# Designing a minibinder against acyl carrier protein

An acidic protein surface poses a chemical problem: a binder must cover its few nonpolar side chains while accommodating carboxylates that are costly to remove from water. This site on a bacterial acyl carrier protein was such a surface, with isoleucine, leucine and methionine lying among glutamates and aspartates.

Target sequence: MTEYLEKIRNLISDKCGIDKSEITPNSFFEDDLNIGEIELLEILEDLEETFKVDLMAEKENIESVSDLLTVLADKLE

Starting binder, 81 residues: SPSPELEAAIEEFDRLLGRHPEVRDAGDLFIELLREGDSSEDAQATVRAFFEALRRRFEDAGDPEAVAAVEAAYEAWLASQ

This is the structural model for those sequences.
């Protein structure tokens, strides 16, 4: 789970201009990071391309960084 | 490769997307996905997700032509599946 956190922090920081220190597993995309629906879709598409996994069907279950880590870890086992 | 119908719908959507610069990148990704022709479940989920988000943004912006264009592109893509 935590092994992907740094990659996710780098991606979000690069795409959205958010300081990496503000991105924690407990961060909610919309309420804490101001990441909207379209930005989240772009993040998910990038991760699918990077890791060769299917994430988009799970988007309704991804509200926080920890949700994303859990889904990603499950797909990569 | 996209059907003539899908390509025409993509071209019209691309033209109207120019009115909405803040979603230009997402619109470009949507077009790329439509042109790939991938019919997998993940591709269908991804195309649908971008379609719904873009349609909602155009509705909120009050641009019914852009709404119609993204709907036409999505419907043409579904028909090509």
């Amino acid at each position: 789970m935590t092994e992907y956190l740094e990659k996710i922090r780098n991606l979000i920081s690069d795409k959205c201009g958010i300081d990496k220190s503000e991105i924690t597993p407990n961060s909610f995309f919309e309420d804490d990071l101001n990441i909207g629906e379209i930005e989240l879709l772009e993040i998910l598409e990038d991760l699918e391309e990077t890791f060769k996994v299917d994430l988009m069907a799970e988007k309704e279950n991804i509200e926080s960084v920890s949700d994303l880590l859990t889904v990603l870890a499950d797909k990569l086992e | 490769s996209p059907s003539p119908e899908l390509e025409a719908a993509i071209e019209e959507f691309d033209r109207l997307l120019g009115r909405h610069p803040e979603v230009r990148d997402a619109g470009d990704l949507f077009i790329e996905l439509l042109r790939e022709g991938d019919s997998s479940e993940d591709a269908q989920a991804t195309v649908r997700a971008f379609f719904e988000a873009l349609r909602r943004r155009f509705e909120d912006a009050g641009d019914p032509e852009a709404v119609a264009a993204v709907e036409a592109a999505y419907e043409a893509w579904l028909a090509s599946q």

The binder engaged the site mainly through helices 2 and 3. Helix 2 lay against target Glu42, while helix 3 ran across target Ile38, Leu41 and Met56. Each variant was made from, and compared with, the best design so far, called the working design. All structures and binding effects were computed predictions, not laboratory measurements.

1. The first variant combined A26G and F50Y. In helix 2, Ala26 touched target Glu42 and formed a backbone hydrogen bond with it; in helix 3, Phe50 lay against target Leu41, Glu42 and Glu45. The pair ranked worse. Gly26 kept the hydrogen bond, but neither new residue packed against Glu42, and binder Arg57 left target Ile38. Lost packing or glycine's flexibility may have been responsible, though the changes were not separated.

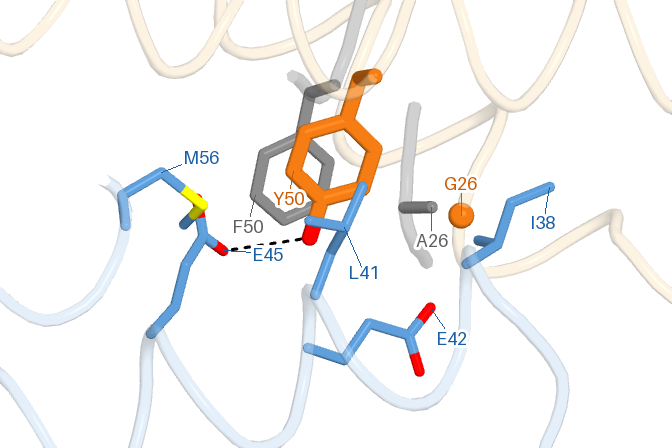
A26G and F50Y near target Ile38, Leu41, Glu42 and Glu45, with old side chains gray, new ones orange and target residues blue. Each close-up shows one of several predicted models, with close polar atoms joined by dashes; some don't hold up in repeat predictions, and the text doesn't count them.

2. A49F enlarged a helix 3 alanine that touched target Leu41, Met56 and Lys59. The change was predicted to be very harmful. No reliable binding pose emerged, perhaps because a bulky, wholly nonpolar ring could not be accommodated there.

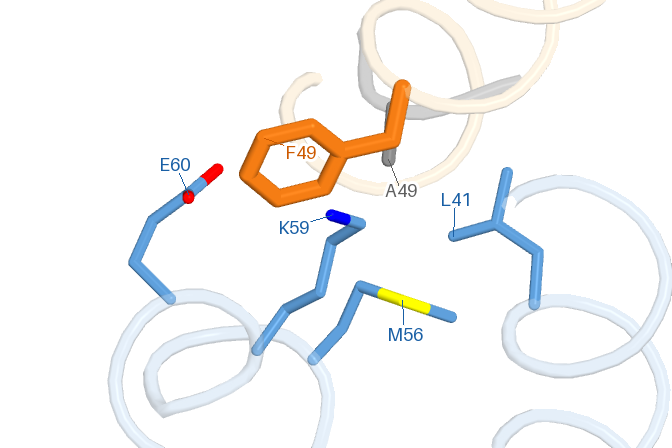
A49F with target Leu41, Met56, Lys59 and Glu60.

3. D42I and T46I placed isoleucines in helix 3, where Asp42 touched target Asp54 and lay near Glu48, and Thr46 touched target Met56. This variant ranked far worse. Its placement on the target was uncertain, so no contacts could explain the result or assign it to either change.

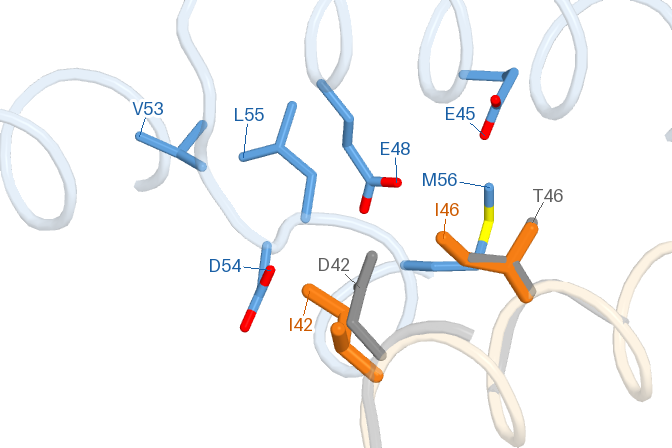
D42I and T46I laid onto the earlier pose, near target Glu45, Glu48, Asp54 and Met56.

4. L29R replaced a helix 2 leucine that rested against target Glu42. The variant was expected to be a much stronger binder and became the working design. Arg29 formed a salt bridge with target Glu45, suggesting that a long, positive side chain suited this acidic patch better than a hydrocarbon. Elsewhere, binder Asp42 gained a hydrogen bond to the backbone of target Met56, and binder Ala45 and Ala26 reached target Met56 and Ile38, respectively. Some contacts with target Glu42 were lost.

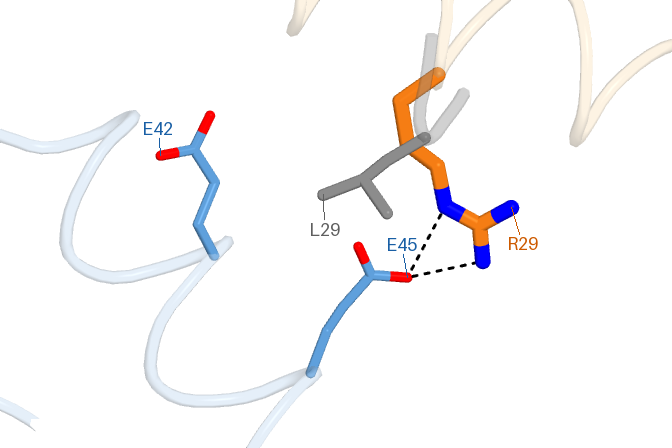
L29R with target Glu42 and Glu45.

5. R29H exchanged that arginine, paired with target Glu45, for histidine. It ranked worse. His29 touched Glu45 and hydrogen-bonded to it, but the salt bridge disappeared, as did the bond from binder Asp42 to the target backbone. A shorter, mostly neutral side chain probably complemented the carboxylate less well.

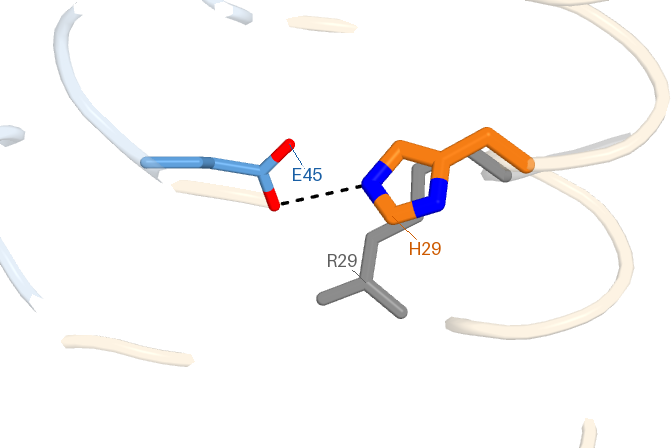
R29H with target Glu45.

6. D42N altered the binder aspartate that bonded to the backbone of target Met56 while lying close to the like charges of target Glu48 and Asp54. Predicted to be helpful, the change was carried forward. Asn42 kept the backbone bond and the Asp54 contact, and added a hydrogen bond to Glu48. The amide likely relieved repulsion and supplied a hydrogen-bond donor with little change of shape.

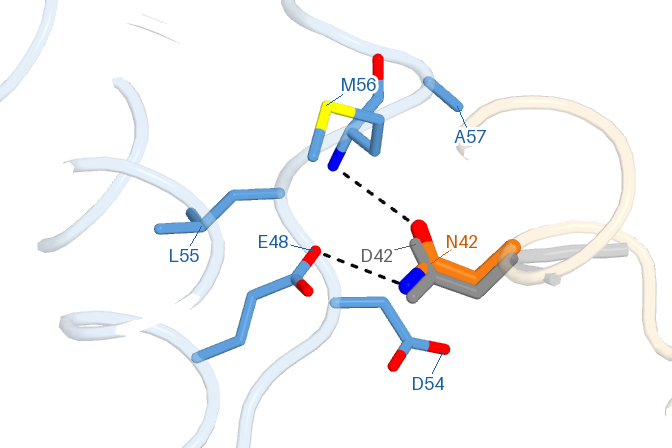
D42N with target Glu48, Asp54 and Met56.

7. T46M lengthened the binder side chain resting on target Met56. A much weaker binder was predicted. Met46 still touched Met56 and now also pressed against target Glu45. It may have crowded that carboxylate or shielded it from water without offering a good polar partner; added contact need not be favorable.

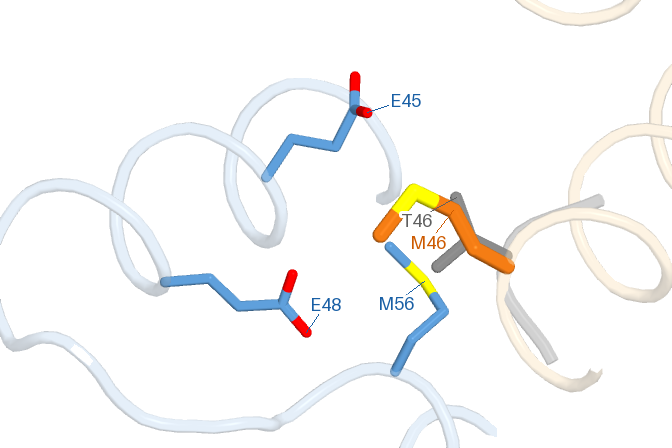
T46M with target Glu45, Glu48 and Met56.

8. R29A and F50N replaced the arginine paired with target Glu45 and the ring covering target Leu41 and Glu45. Together they ranked far worse. The complex could not be modelled with confidence. Loss of charge, loss of nonpolar surface or both could have accounted for this.

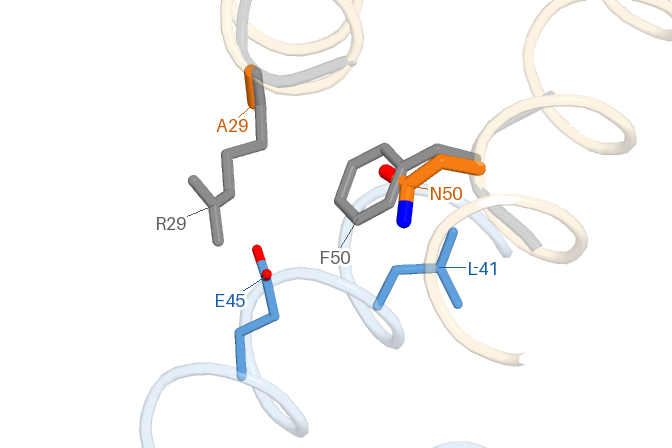
R29A and F50N laid onto the earlier pose, beside target Leu41 and Glu45.

9. L33R was combined with A49H. Leu33, in helix 2, only grazed target Glu45, while Ala49 sat against target Leu41, Met56 and Lys59. The variant ranked better, and both changes entered the working design. Arg33 formed a salt bridge with Glu45; His49 touched Leu41 and Lys59 and hydrogen-bonded to the Met56 backbone, which a phenylalanine side chain could not do. These gains apparently outweighed new like-charge approaches between binder Asp25 and target Glu42, and between binder Arg29 and target Lys15. Neither change could be credited alone.

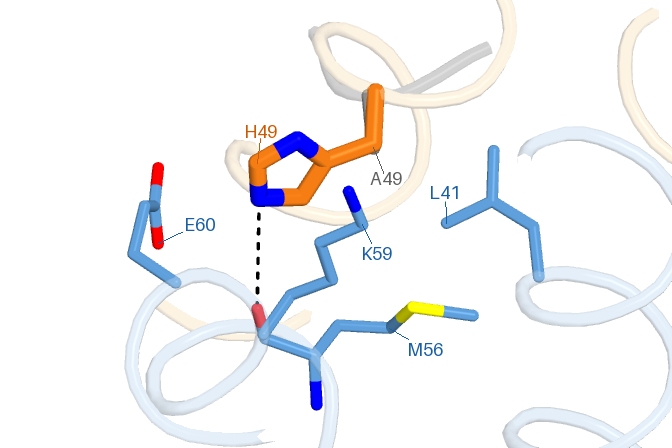
A49H with target Leu41, Met56, Lys59 and Glu60.

10. H49N put an amide in place of the histidine that contacted target Leu41, Lys59 and the Met56 backbone. It was predicted to be harmless but offered no advantage, so His49 stayed. Asn49 made the same contacts, although binder Glu41 and Asn42 lost theirs with target Ala57. Hydrogen bonding seemed to matter more here than a ring.

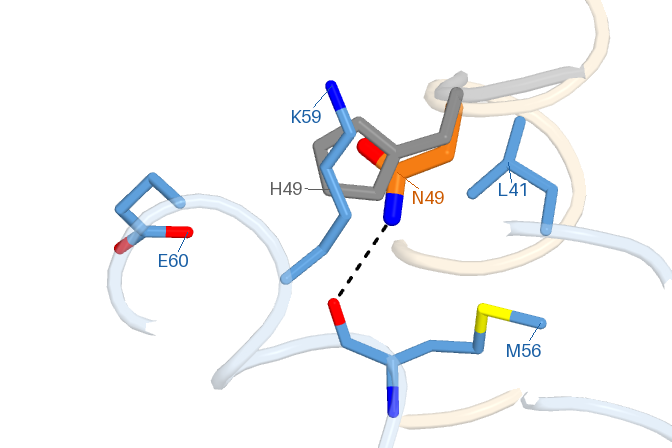
H49N with target Leu41, Met56, Lys59 and Glu60.

11. R29A was paired with N42H. By now, binder Arg29 formed salt bridges with target Glu45 and Asp46, and Asn42 bonded to target Glu48 and the backbone of Met56 and Ala57. The combination was predicted to be very harmful. Ala29 scarcely reached Glu45, while His42 kept the Glu48 bond but not those to the backbone. Either loss could have contributed.

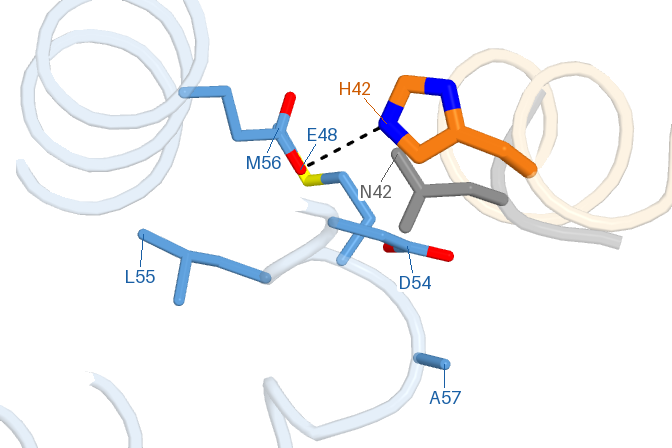
N42H with target Glu48, Asp54, Met56 and Ala57.

12. N42K introduced a positive charge where the binder's asparagine linked target Glu48 with the backbone of Met56 and Ala57. The variant was expected to be a weaker binder. Lys42 made a salt bridge with Glu48, but the backbone bonds vanished, along with nearby packing by binder Glu41 and Ala45. At this position, hydrogen-bond geometry appeared to be worth more than opposite charge.

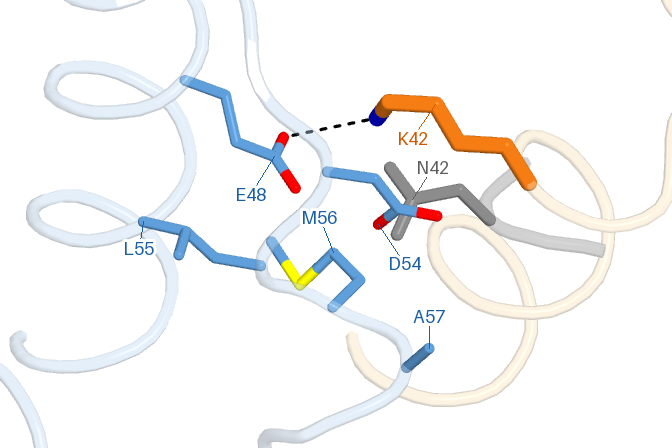
N42K with target Glu48, Asp54, Met56 and Ala57.

13. N42S and A53R changed separate parts of helix 3: Asn42 bonded to target Glu48 and the target backbone, whereas Ala53 lay against target Glu37 and Ile38. The result ranked far worse. With no dependable pose, the cause remained open. Serine may have been too short, or arginine too large.

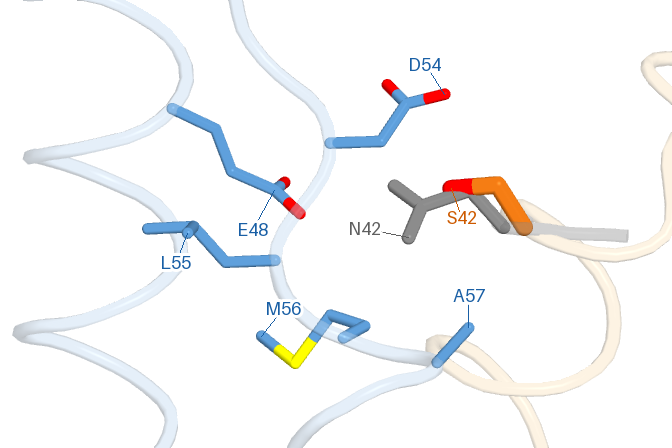
N42S laid onto the earlier pose, near target Glu48, Asp54, Met56 and Ala57.

14. R29Y and R56N replaced binder arginines, the first paired with target Glu45 and Asp46 and the second with target Glu37. The pair was predicted to be harmful. Tyr29 lay against target Glu42 and Glu45 and hydrogen-bonded to Asp46, while Asn56 found no lasting partner. Neutral contacts probably did not make up for the lost charge attraction.

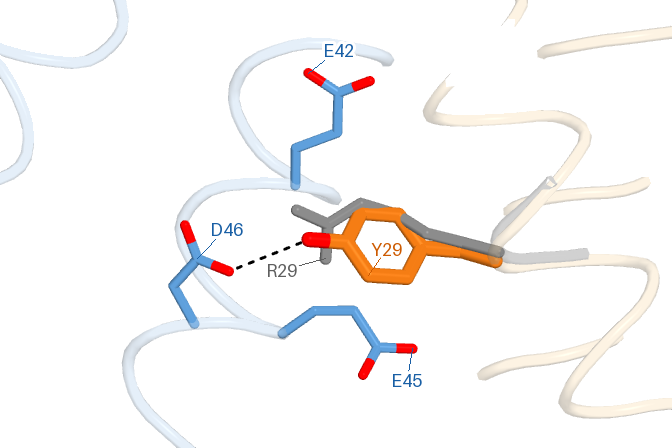
R29Y with target Glu42, Glu45 and Asp46.

15. T46N substituted an amide for the binder threonine touching target Met56. The ranking was essentially unchanged, and Thr46 was retained. Asn46 preserved that contact and hydrogen-bonded to target Glu45. Set beside the methionine result, this suggested that the position tolerated compact, polar side chains.

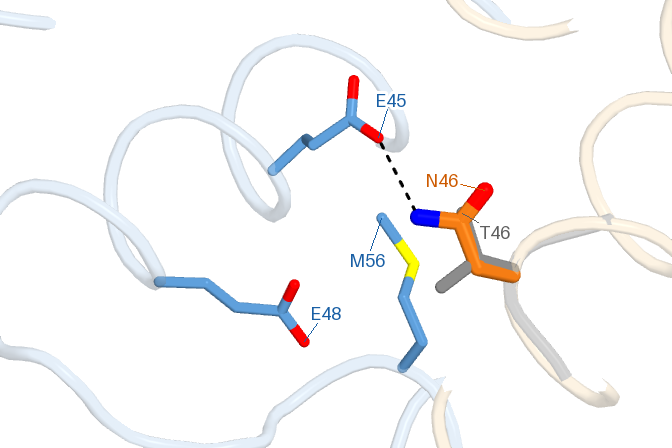
T46N with target Glu45, Glu48 and Met56.

16. R56V replaced the helix 3 arginine that formed a salt bridge with target Glu37. The change was predicted to be harmless, though no improvement, and was not kept. Val56 made no persistent target contact. The bridge therefore seemed dispensable, which pointed to R29Y as the likelier cause in variant 14 without proving it.

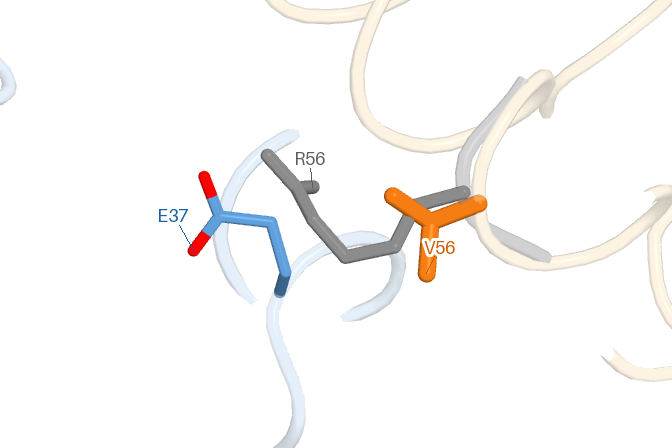
R56V with target Glu37.

The best design overall was variant 9, carrying L29R, L33R, D42N and A49H. It ranked far better than the starting binder, and its interface was predicted with confidence.

Final sequence: SPSPELEAAIEEFDRLLGRHPEVRDAGDRFIERLREGDSSENAQATVRHFFEALRRRFEDAGDPEAVAAVEAAYEAWLASQ

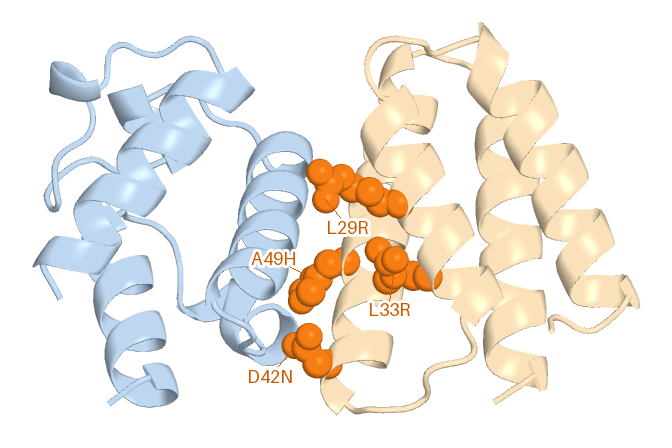
The final complex, with the target pale blue, the binder pale orange and side chains that differ from the start as orange spheres.

On binder helix 2, the predictions favored long, positive side chains facing target Glu45 and Asp46. Arg29 had the clearest support, while Arg33 was tested only together with His49. On helix 3, they favored polar groups able to reach the target backbone around Met56: asparagine at position 42, and histidine or asparagine at 49. Position 46 accepted a compact threonine or asparagine. Binder Phe50 and Ala53 covered target Leu41 and Ile38 and seemed worth preserving, although neither was changed alone.

The predictions disfavored removing the charge at binder position 29, placing aspartate or lysine at 42, and introducing nonpolar bulk such as methionine at 46 or phenylalanine at 49. Even on this acidic target, the predicted value of a salt bridge depended on its location: it appeared important at position 29, optional at 56 and a poor exchange for backbone hydrogen bonds at 42.